Substitutions in a minibinder against phosphopantetheine adenylyltransferase

The target was phosphopantetheine adenylyltransferase, an enzyme of coenzyme A biosynthesis. Its site comprised a strand and the helices and loops around it. All structures and outcomes were computed, not measured, with binding changes reflecting how a structure prediction model scored each variant's interface.

Target sequence: MFRKVVIGGTFNMIHRGHKRILETGLQLAKSAIIGLTSDDFASRFRVEKVIPYEKRRENLEKFLRSIGKPYEIVEIMDSYGIATVDPEIDCIVVSEETLLRAEEINAIRFKKGLEKLTIVVVPILLAEDGKPISADRINSGEIDMEGRVLKR

Starting 66-residue binder: MENANVIFHIVEDPAAGRETLVARALDKRGREVVFYLPEDPDAVAAGLTPRQRRALRKIIDALRAR

Predicted complex (target, then binder):
Amino acid sequence: MFRKVVIGGTFNMIHRGHKRILETGLQLAKSAIIGLTSDDFASRFRVEKVIPYEKRRENLEKFLRSIGKPYEIVEIMDSYGIATVDPEIDCIVVSEETLLRAEEINAIRFKKGLEKLTIVVVPILLAEDGKPISADRINSGEIDMEGRVLKR
Amino acid sequence: MENANVIFHIVEDPAAGRETLVARALDKRGREVVFYLPEDPDAVAAGLTPRQRRALRKIIDALRAR
Repeated sequence: MFRKVVIGGTFNMIHRGHKRILETGLQLAKSAIIGLTSDDFASRFRVEKVIPYEKRRENLEKFLRSIGKPYEIVEIMDSYGIATVDPEIDCIVVSEETLLRAEEINAIRFKKGLEKLTIVVVPILLAEDGKPISADRINSGEIDMEGRVLKR
Repeated sequence: MENANVIFHIVEDPAAGRETLVARALDKRGREVVFYLPEDPDAVAAGLTPRQRRALRKIIDALRAR
């Protein structure tokens, strides 16, 4: 097992893809640190409204408690957050879309004299129609949070 | 590559009837190596760095505890 895994995200609406990443990380490590984006950072590149941080944190904690593994949630103001500073982190779990971010984190860690993280990549989950599950598709009513197609 | 990232991909294996770890890593020469768990990591480790072997062992141990 790894000592501590880092997982970052906005978790605005927790869908099956988010759950897979969180479950994977907590299976691989003794504990997790979850970097939850601030309201300001989360809204910078998004069209849809972001639920307030405290509500996103509450929803995330509800799911994480169901896994039953030790975790800590920390607020992050950028894509790197705690992942570039905490020497106890030894693993990061990402999707194929965010793999480059993990490599950037490791470059920063290396320059700081910190151990590079082991990068574990989880595949993007597909909805019933073979297209990726995404928050945009859920918000538009195209799919539900499990990836079931709604009213084509 | 002495400073190369250690990267493993998790994939689903429908033939196994469950999620299976297919580890994909770069060896000392930057070549992709692919191995299926729960194979002995020492048997496949000849092309892996010590850091890659330690990480692979941690992943295998975690998944076997399922």

The binder's first strand lay along target residues Thr118 to Val121, and its second helix faced target Phe2 and Leu28. Each candidate carried substitutions in the binder and was compared with the current lead, initially the starting design.

The first candidate combined Ile10→Thr, Lys58→Leu and Ala62→Leu. Ile10 had packed on target Val120 and made a backbone hydrogen bond with Val121. Lys58 had contacted target Met1 and Phe2 and formed a salt bridge with Asp90, while Ala62 rested on target Leu28. The combination was predicted to weaken binding greatly, and no reliable pose emerged. Lost hydrophobic surface, the missing charge or crowding at position 62 could each have contributed.

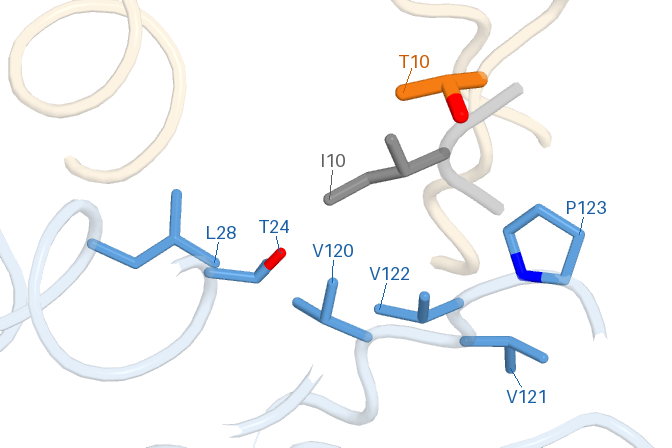
Ile10→Thr, overlaid on the earlier pose near target Val120 and Val121, with the old side chain gray, the new one orange and target residues blue. The close-ups each come from a single predicted structure, whose polar contacts are dashed; the text goes by what most predictions agree on, which may be fewer bonds.

The next candidate carried Asn3→Leu in a loop, with Ala55→Leu and Ile59→Met in the second helix. Asn3 had packed on target Phe110 and made a backbone hydrogen bond to Lys116. Both helix residues had touched target Phe2, with Ala55 also reaching Thr118 and Ile59 reaching Leu28. The modelled interface deteriorated. Leu3 made no stable contact, and Leu55 and Met59 retained only Phe2. Although binder Arg51 gained a salt bridge with target Glu115, binder Asn5 and Val6 lost their hydrogen bonds to the target, suggesting that this end of the strand had loosened.

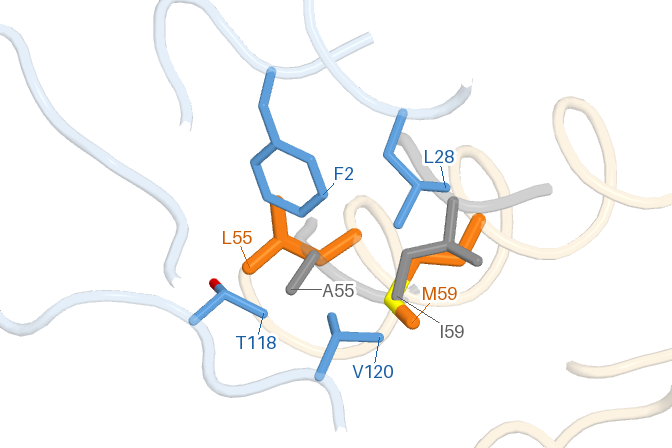
Ile59→Met and Ala55→Leu beside target Phe2, Leu28 and Thr118.

Lys58→Arg and Leu63→Phe were tested together in the same helix, where Lys58 paired with target Asp90 and Leu63 packed on target Gln27. Predicted binding was essentially unchanged. Arg58 preserved the salt bridge and the packing on target Met1 and Phe2, as suited another long, positive side chain. Phe63 additionally reached target Leu28, without net benefit.

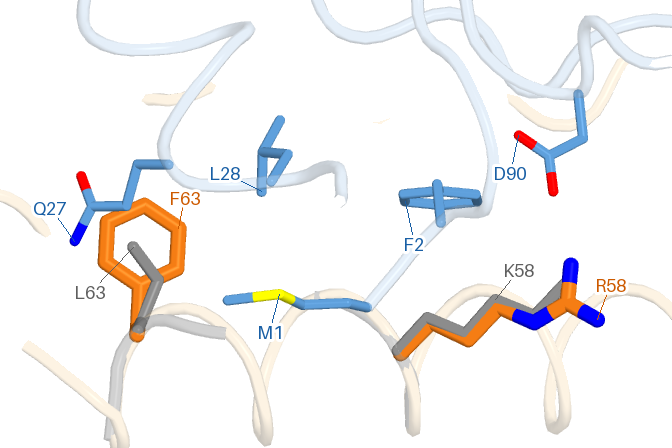
Lys58→Arg and Leu63→Phe near target Phe2, Gln27, Leu28 and Asp90.

Another candidate joined Ile10→Leu with Leu21→Tyr in the second strand and Ala45→Leu in the first helix. Only Ile10, lying against target Val120 and Val121, had made consistent contact. The set was predicted to strengthen binding and became the current lead. Leu10 kept those contacts and added target Leu28, while binder Val11 gained target Pro123. Binder Phe8 left target Thr118, and binder Glu19 lost its salt bridge with target Arg20. Leucine may have fitted the hydrophobic patch better, but indirect effects from Tyr21 and Leu45, neither in steady contact, could not be excluded.

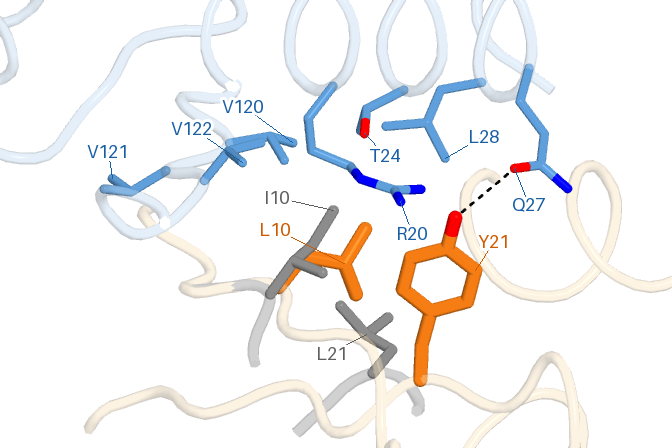
Ile10→Leu and Leu21→Tyr, with target Thr24, Leu28 and Val120.

Phe8→Leu, Glu12→Gln and Leu63→Phe followed. Phe8 had made backbone hydrogen bonds with target Ile119 and Val121, Glu12 had formed a salt bridge with target Arg20, and Leu63 had only grazed target Gln27. This candidate was inferior by the score. Leu8 retained the backbone bonds, Phe63 packed on target Gln27 and Leu28, and binder Tyr21 reached target Arg20. However, neutral Gln12 lost contact, and the Val11 packing and Lys58 salt bridge of the binder disappeared. These losses plausibly outweighed the gains.

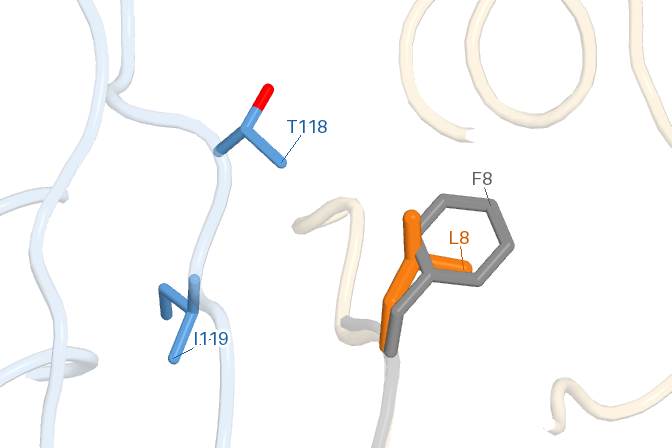
Phe8→Leu beside target Thr118 and Ile119.

Asn3→Asp was tested alone, at the loop position touching target Phe110 and Lys116. It was predicted to diminish binding. The backbone bond to Lys116 survived, but packing on Phe110 did not, perhaps because a carboxylate prefers water to an aromatic face. Binder Val11 also left target Pro123, while binder Phe8 regained target Thr118.

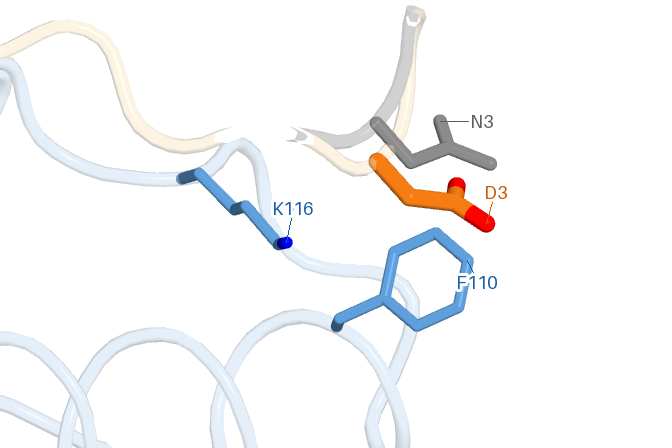
Asn3→Asp near target Phe110 and Lys116.

Pro38→Asp changed a loop residue with no regular target contact. It was predicted to be tolerated, with no clear gain, and was not retained. Asp38 also stayed clear of the target, consistent with the neutral result, although binder Leu63 picked up target Leu28.

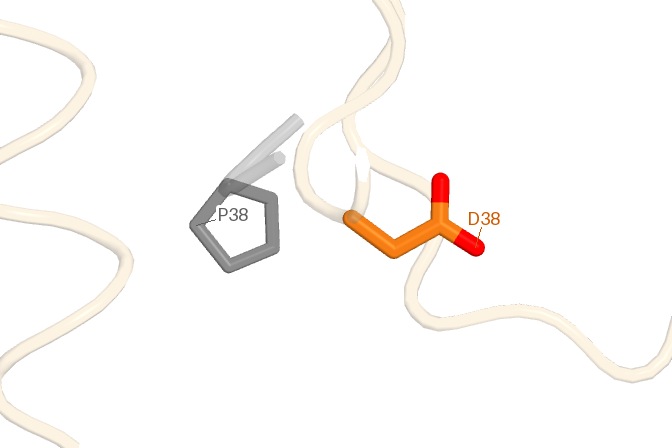
Pro38→Asp, with the old binder overlaid on the new pose and no target residue close enough to draw.

Tyr36→Arg replaced a third-strand residue that likewise lay off the interface. The modelled interface improved, and this candidate became the current lead. Arg36 made no steady target contact either, so the contacts did not explain the gain. An effect on the binder's fold or overall charge was possible.

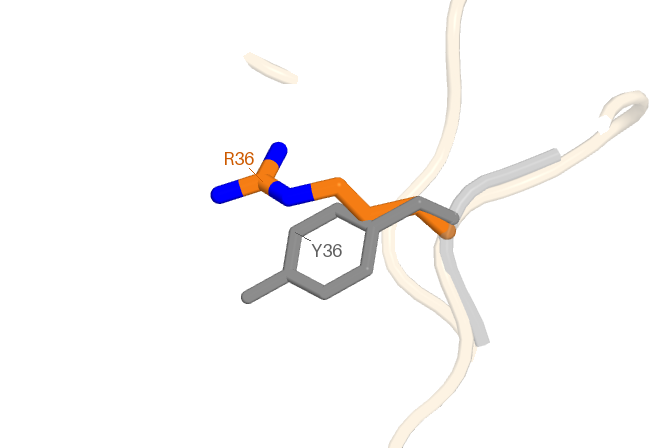
Tyr36→Arg, with no target residue close enough to draw.

Ile59→Met was then examined alone, at the helix position packed between target Phe2 and Leu28. It was predicted to weaken binding. Methionine again kept Phe2 and lost Leu28, suggesting that its flexible, unbranched chain filled this space less well. Binder Val11 also lost target Pro123, and renewed contacts from binder Phe8 and Glu19 did not compensate.

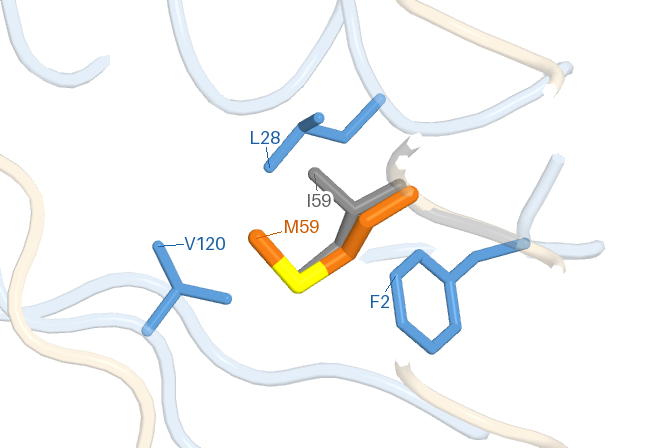
Ile59→Met beside target Phe2, Leu28 and Val120.

The next candidate carried Val6→Leu, Phe8→Leu and Ala55→Asn. Val6 and Phe8 had paired with the target strand through their backbones, and Ala55 had packed on target Thr118. It was about level with the current lead by the score and was set aside. The pairing persisted, Leu6 packed on target Thr118 and Leu8 on Val120, while Asn55 touched target Phe2 and hydrogen-bonded to Thr118. Binder Leu10 shifted from target Val120 to Val122 and Pro123, which binder Val11 no longer touched, and binder Glu19 replaced Glu12 as the partner of target Arg20. Contacts appeared to have been traded evenly.

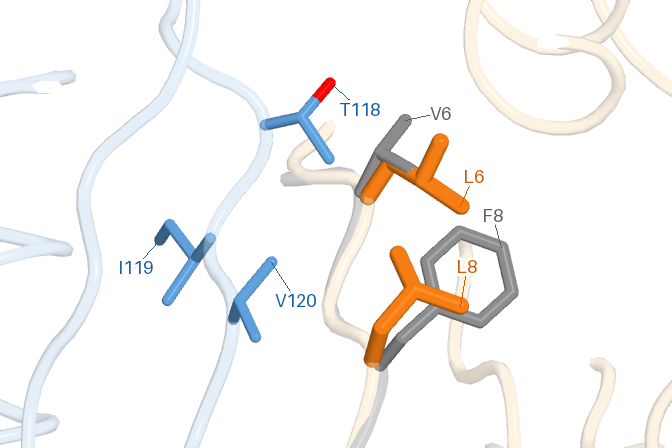
Phe8→Leu and Val6→Leu along target Thr118, Ile119 and Val120.

Glu19→Asn was paired with Leu26→Lys. Glu19, in a loop, had only brushed target Gln27, and Leu26, in the second strand, had no lasting contact. The pair was predicted to boost binding and became the current lead. Asn19 hydrogen-bonded to Gln27, a natural match between amides, and binder Glu12 now packed on target Arg20. Lys26 remained off the interface, making Asn19 the more obvious explanation, though neither was tested alone.

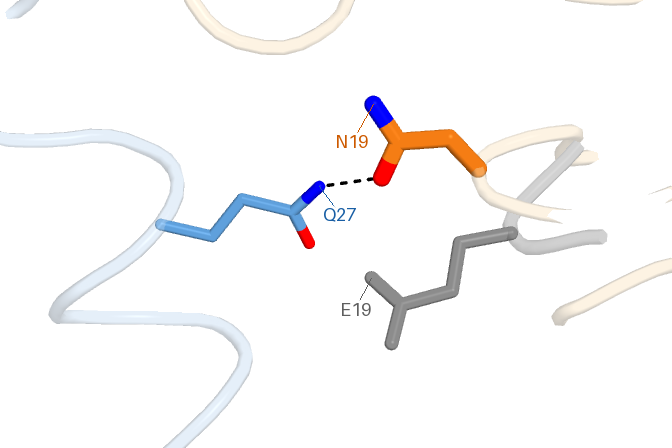
Glu19→Asn beside target Gln27.

Ala4→Trp, Phe8→Met and Glu12→Leu came next. Ala4 had lain at the fringe of target Lys116, Phe8 had paired with the target strand, and Glu12 had held target Arg20 by charge and packing. The modelled interface deteriorated sharply. Trp4 added no real contact and Met8 kept the backbone bonds, but Leu12 only skimmed target Arg20 and Pro123, and binder Asn19 lost its bond to target Gln27. Removing the arginine's acidic partner was a plausible contributor.

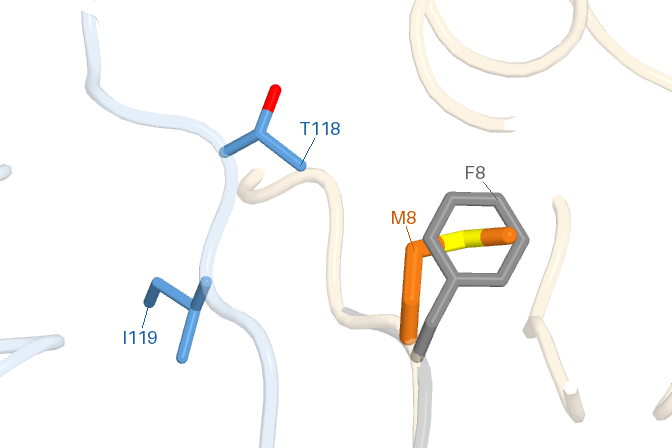
Phe8→Met beside target Thr118 and Ile119.

Asn3→Ile, Asn5→Thr and Tyr21→His were combined. Asn3 had contacted target Phe110 and Lys116, and Asn5 had hydrogen-bonded to target Asn106 and packed on Ile119. In the current lead, Tyr21 hydrogen-bonded to target Gln27. The set was predicted to be severely damaging, and the binder could not be placed with confidence. Disturbing polar contacts on both sides of the site may have been responsible, but individual effects were unresolved.

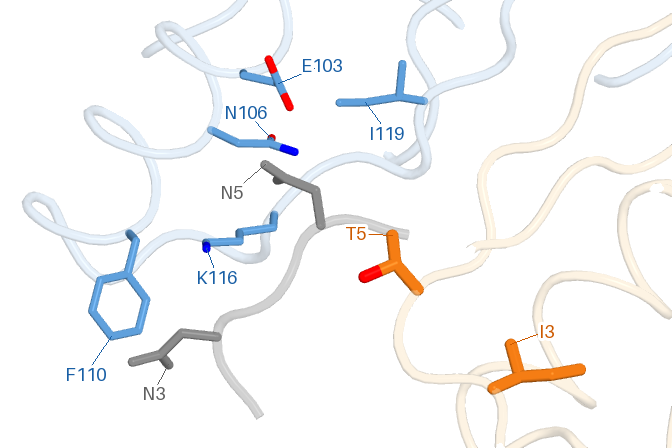
Asn5→Thr and Asn3→Ile, overlaid on the earlier pose near target Asn106, Phe110, Lys116 and Ile119.

Arg24→Phe and Arg51→Lys altered binder residues in marginal contact with target Glu96 and Lys116, respectively. The candidate was inferior by the score. Neither replacement touched the target consistently. Such faint contacts explained little, although binder Arg24 might have offered longer-range attraction to target Glu96.

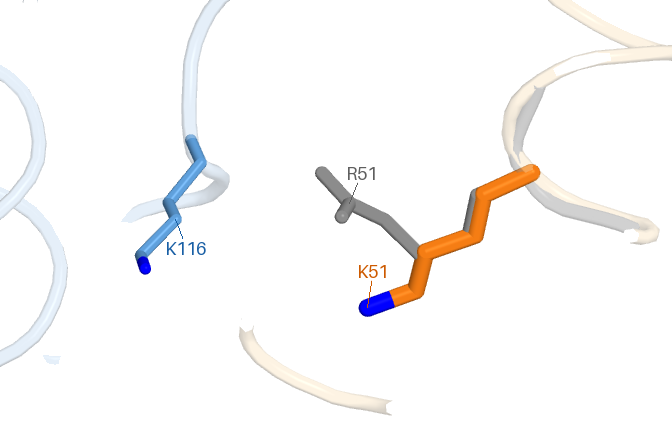
Arg51→Lys near target Lys116.

Val11→Gly removed the first-strand side chain that packed on target Pro123. It was predicted to diminish binding. Gly11 scarcely reached the proline. The likely costs were lost hydrophobic contact and a more flexible strand, since valine favors strand geometry far more than glycine does.

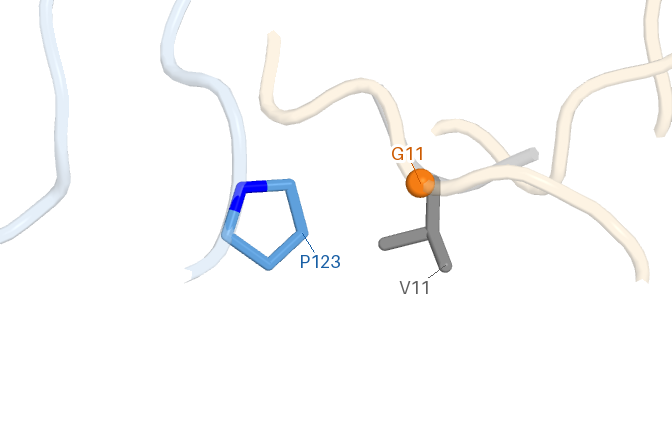
Val11→Gly beside target Pro123.

Leu10→Arg changed the adjacent residue, which packed on target Val120 and made a backbone bond with Val121. It was predicted to weaken binding greatly. Arg10 kept that bond and hydrogen-bonded to target Thr24, but left Val120 and came close to the positive target Arg20. Binder Val11 lost target Pro123, and binder Asn19 and Tyr21 both lost target Gln27. Charge repulsion and poorer hydrophobic packing probably unsettled the whole area.

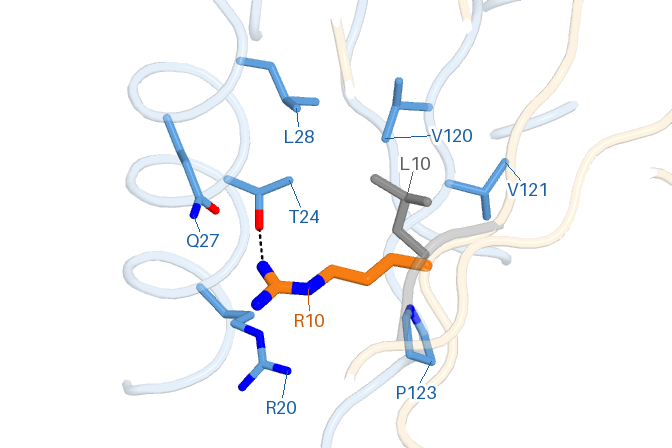
Leu10→Arg among target Arg20, Thr24, Leu28 and Val120.

A further candidate carried Ala4→Val, Asn19→Leu and Arg51→Asn. Ala4 and Arg51 had lightly touched target Lys116, while Asn19 hydrogen-bonded to target Gln27. It was far inferior by the score. Val4 remained peripheral, Asn51 lost contact, and Leu19 packed on target Arg20 instead. Binder Asn3 gained a hydrogen bond to target Lys116, but binder Val11 and Glu12 lost their packing. Leucine's inability to replace the amide's hydrogen bond may have contributed.

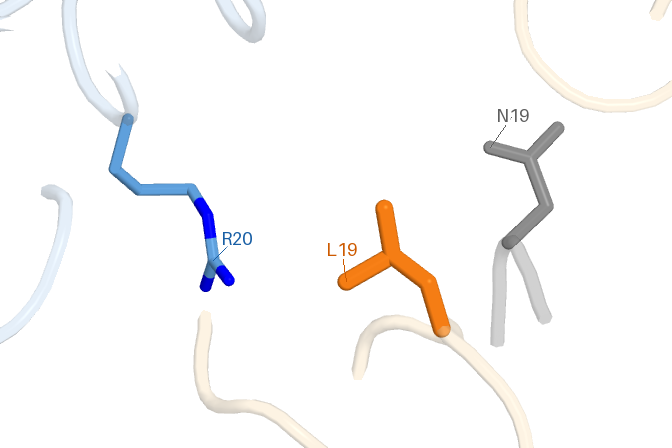
Asn19→Leu near target Arg20, with the old binder overlaid on the new pose.

Ala4→Gln was tested with Ile59→Leu and Ala62→Thr. Ala4 had grazed target Lys116, Ile59 had packed on target Phe2 and Leu28, and Ala62 on target Met1 and Leu28. The modelled interface deteriorated markedly. All these contacts persisted, and Thr62 added a hydrogen bond to the Leu28 backbone, although binder Lys58 lost its backbone bond with target Met1. Altered side-chain shapes might have shifted the helix, but the contacts did not account for so large a decline.

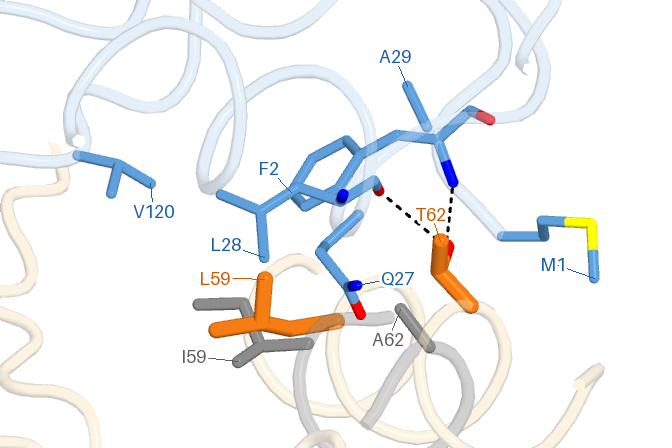
Ala62→Thr and Ile59→Leu near target Met1, Phe2 and Leu28.

The best design overall carried Ile10→Leu, Glu19→Asn, Leu21→Tyr, Leu26→Lys, Tyr36→Arg and Ala45→Leu. It was far superior to the start by the score, and its interface was predicted with confidence.

Final sequence: MENANVIFHLVEDPAAGRNTYVARAKDKRGREVVFRLPEDPDAVLAGLTPRQRRALRKIIDALRAR

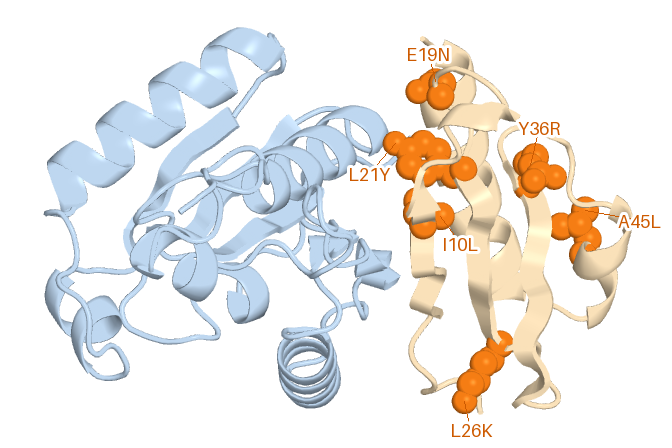
The final complex, with the target pale blue, the binder pale orange and side chains that differ from the start as orange spheres.

For this target, the predictions favored a strand pairing with target Ile119 and Val121 through the backbone of binder positions 6, 8 and 10, with binder Ile7 packed on target Leu99 and Ile119. Position 10 suited a hydrophobic residue such as leucine against target Val120, and position 11 suited valine against target Pro123. Polar contacts flanked this core. Binder Asn3 and Asn5 met target Phe110 and Asn106, binder Glu12 paired with target Arg20, and binder Asn19 and Tyr21 hydrogen-bonded to target Gln27. In the helix, the predictions favored isoleucine at 59 between target Phe2 and Leu28, and accepted lysine or arginine at 58 opposite target Asp90. Arginine at 36 was predicted to be advantageous despite lying off the interface.

The clearest changes to avoid, each predicted to be damaging alone, were aspartate at binder position 3, arginine at 10, glycine at 11 and methionine at 59. Candidates that enlarged Ala4 or Ala62, or removed the charge at 12, also scored worse, though always alongside other substitutions. New contacts generally brought no predicted gain when they came at the expense of existing ones.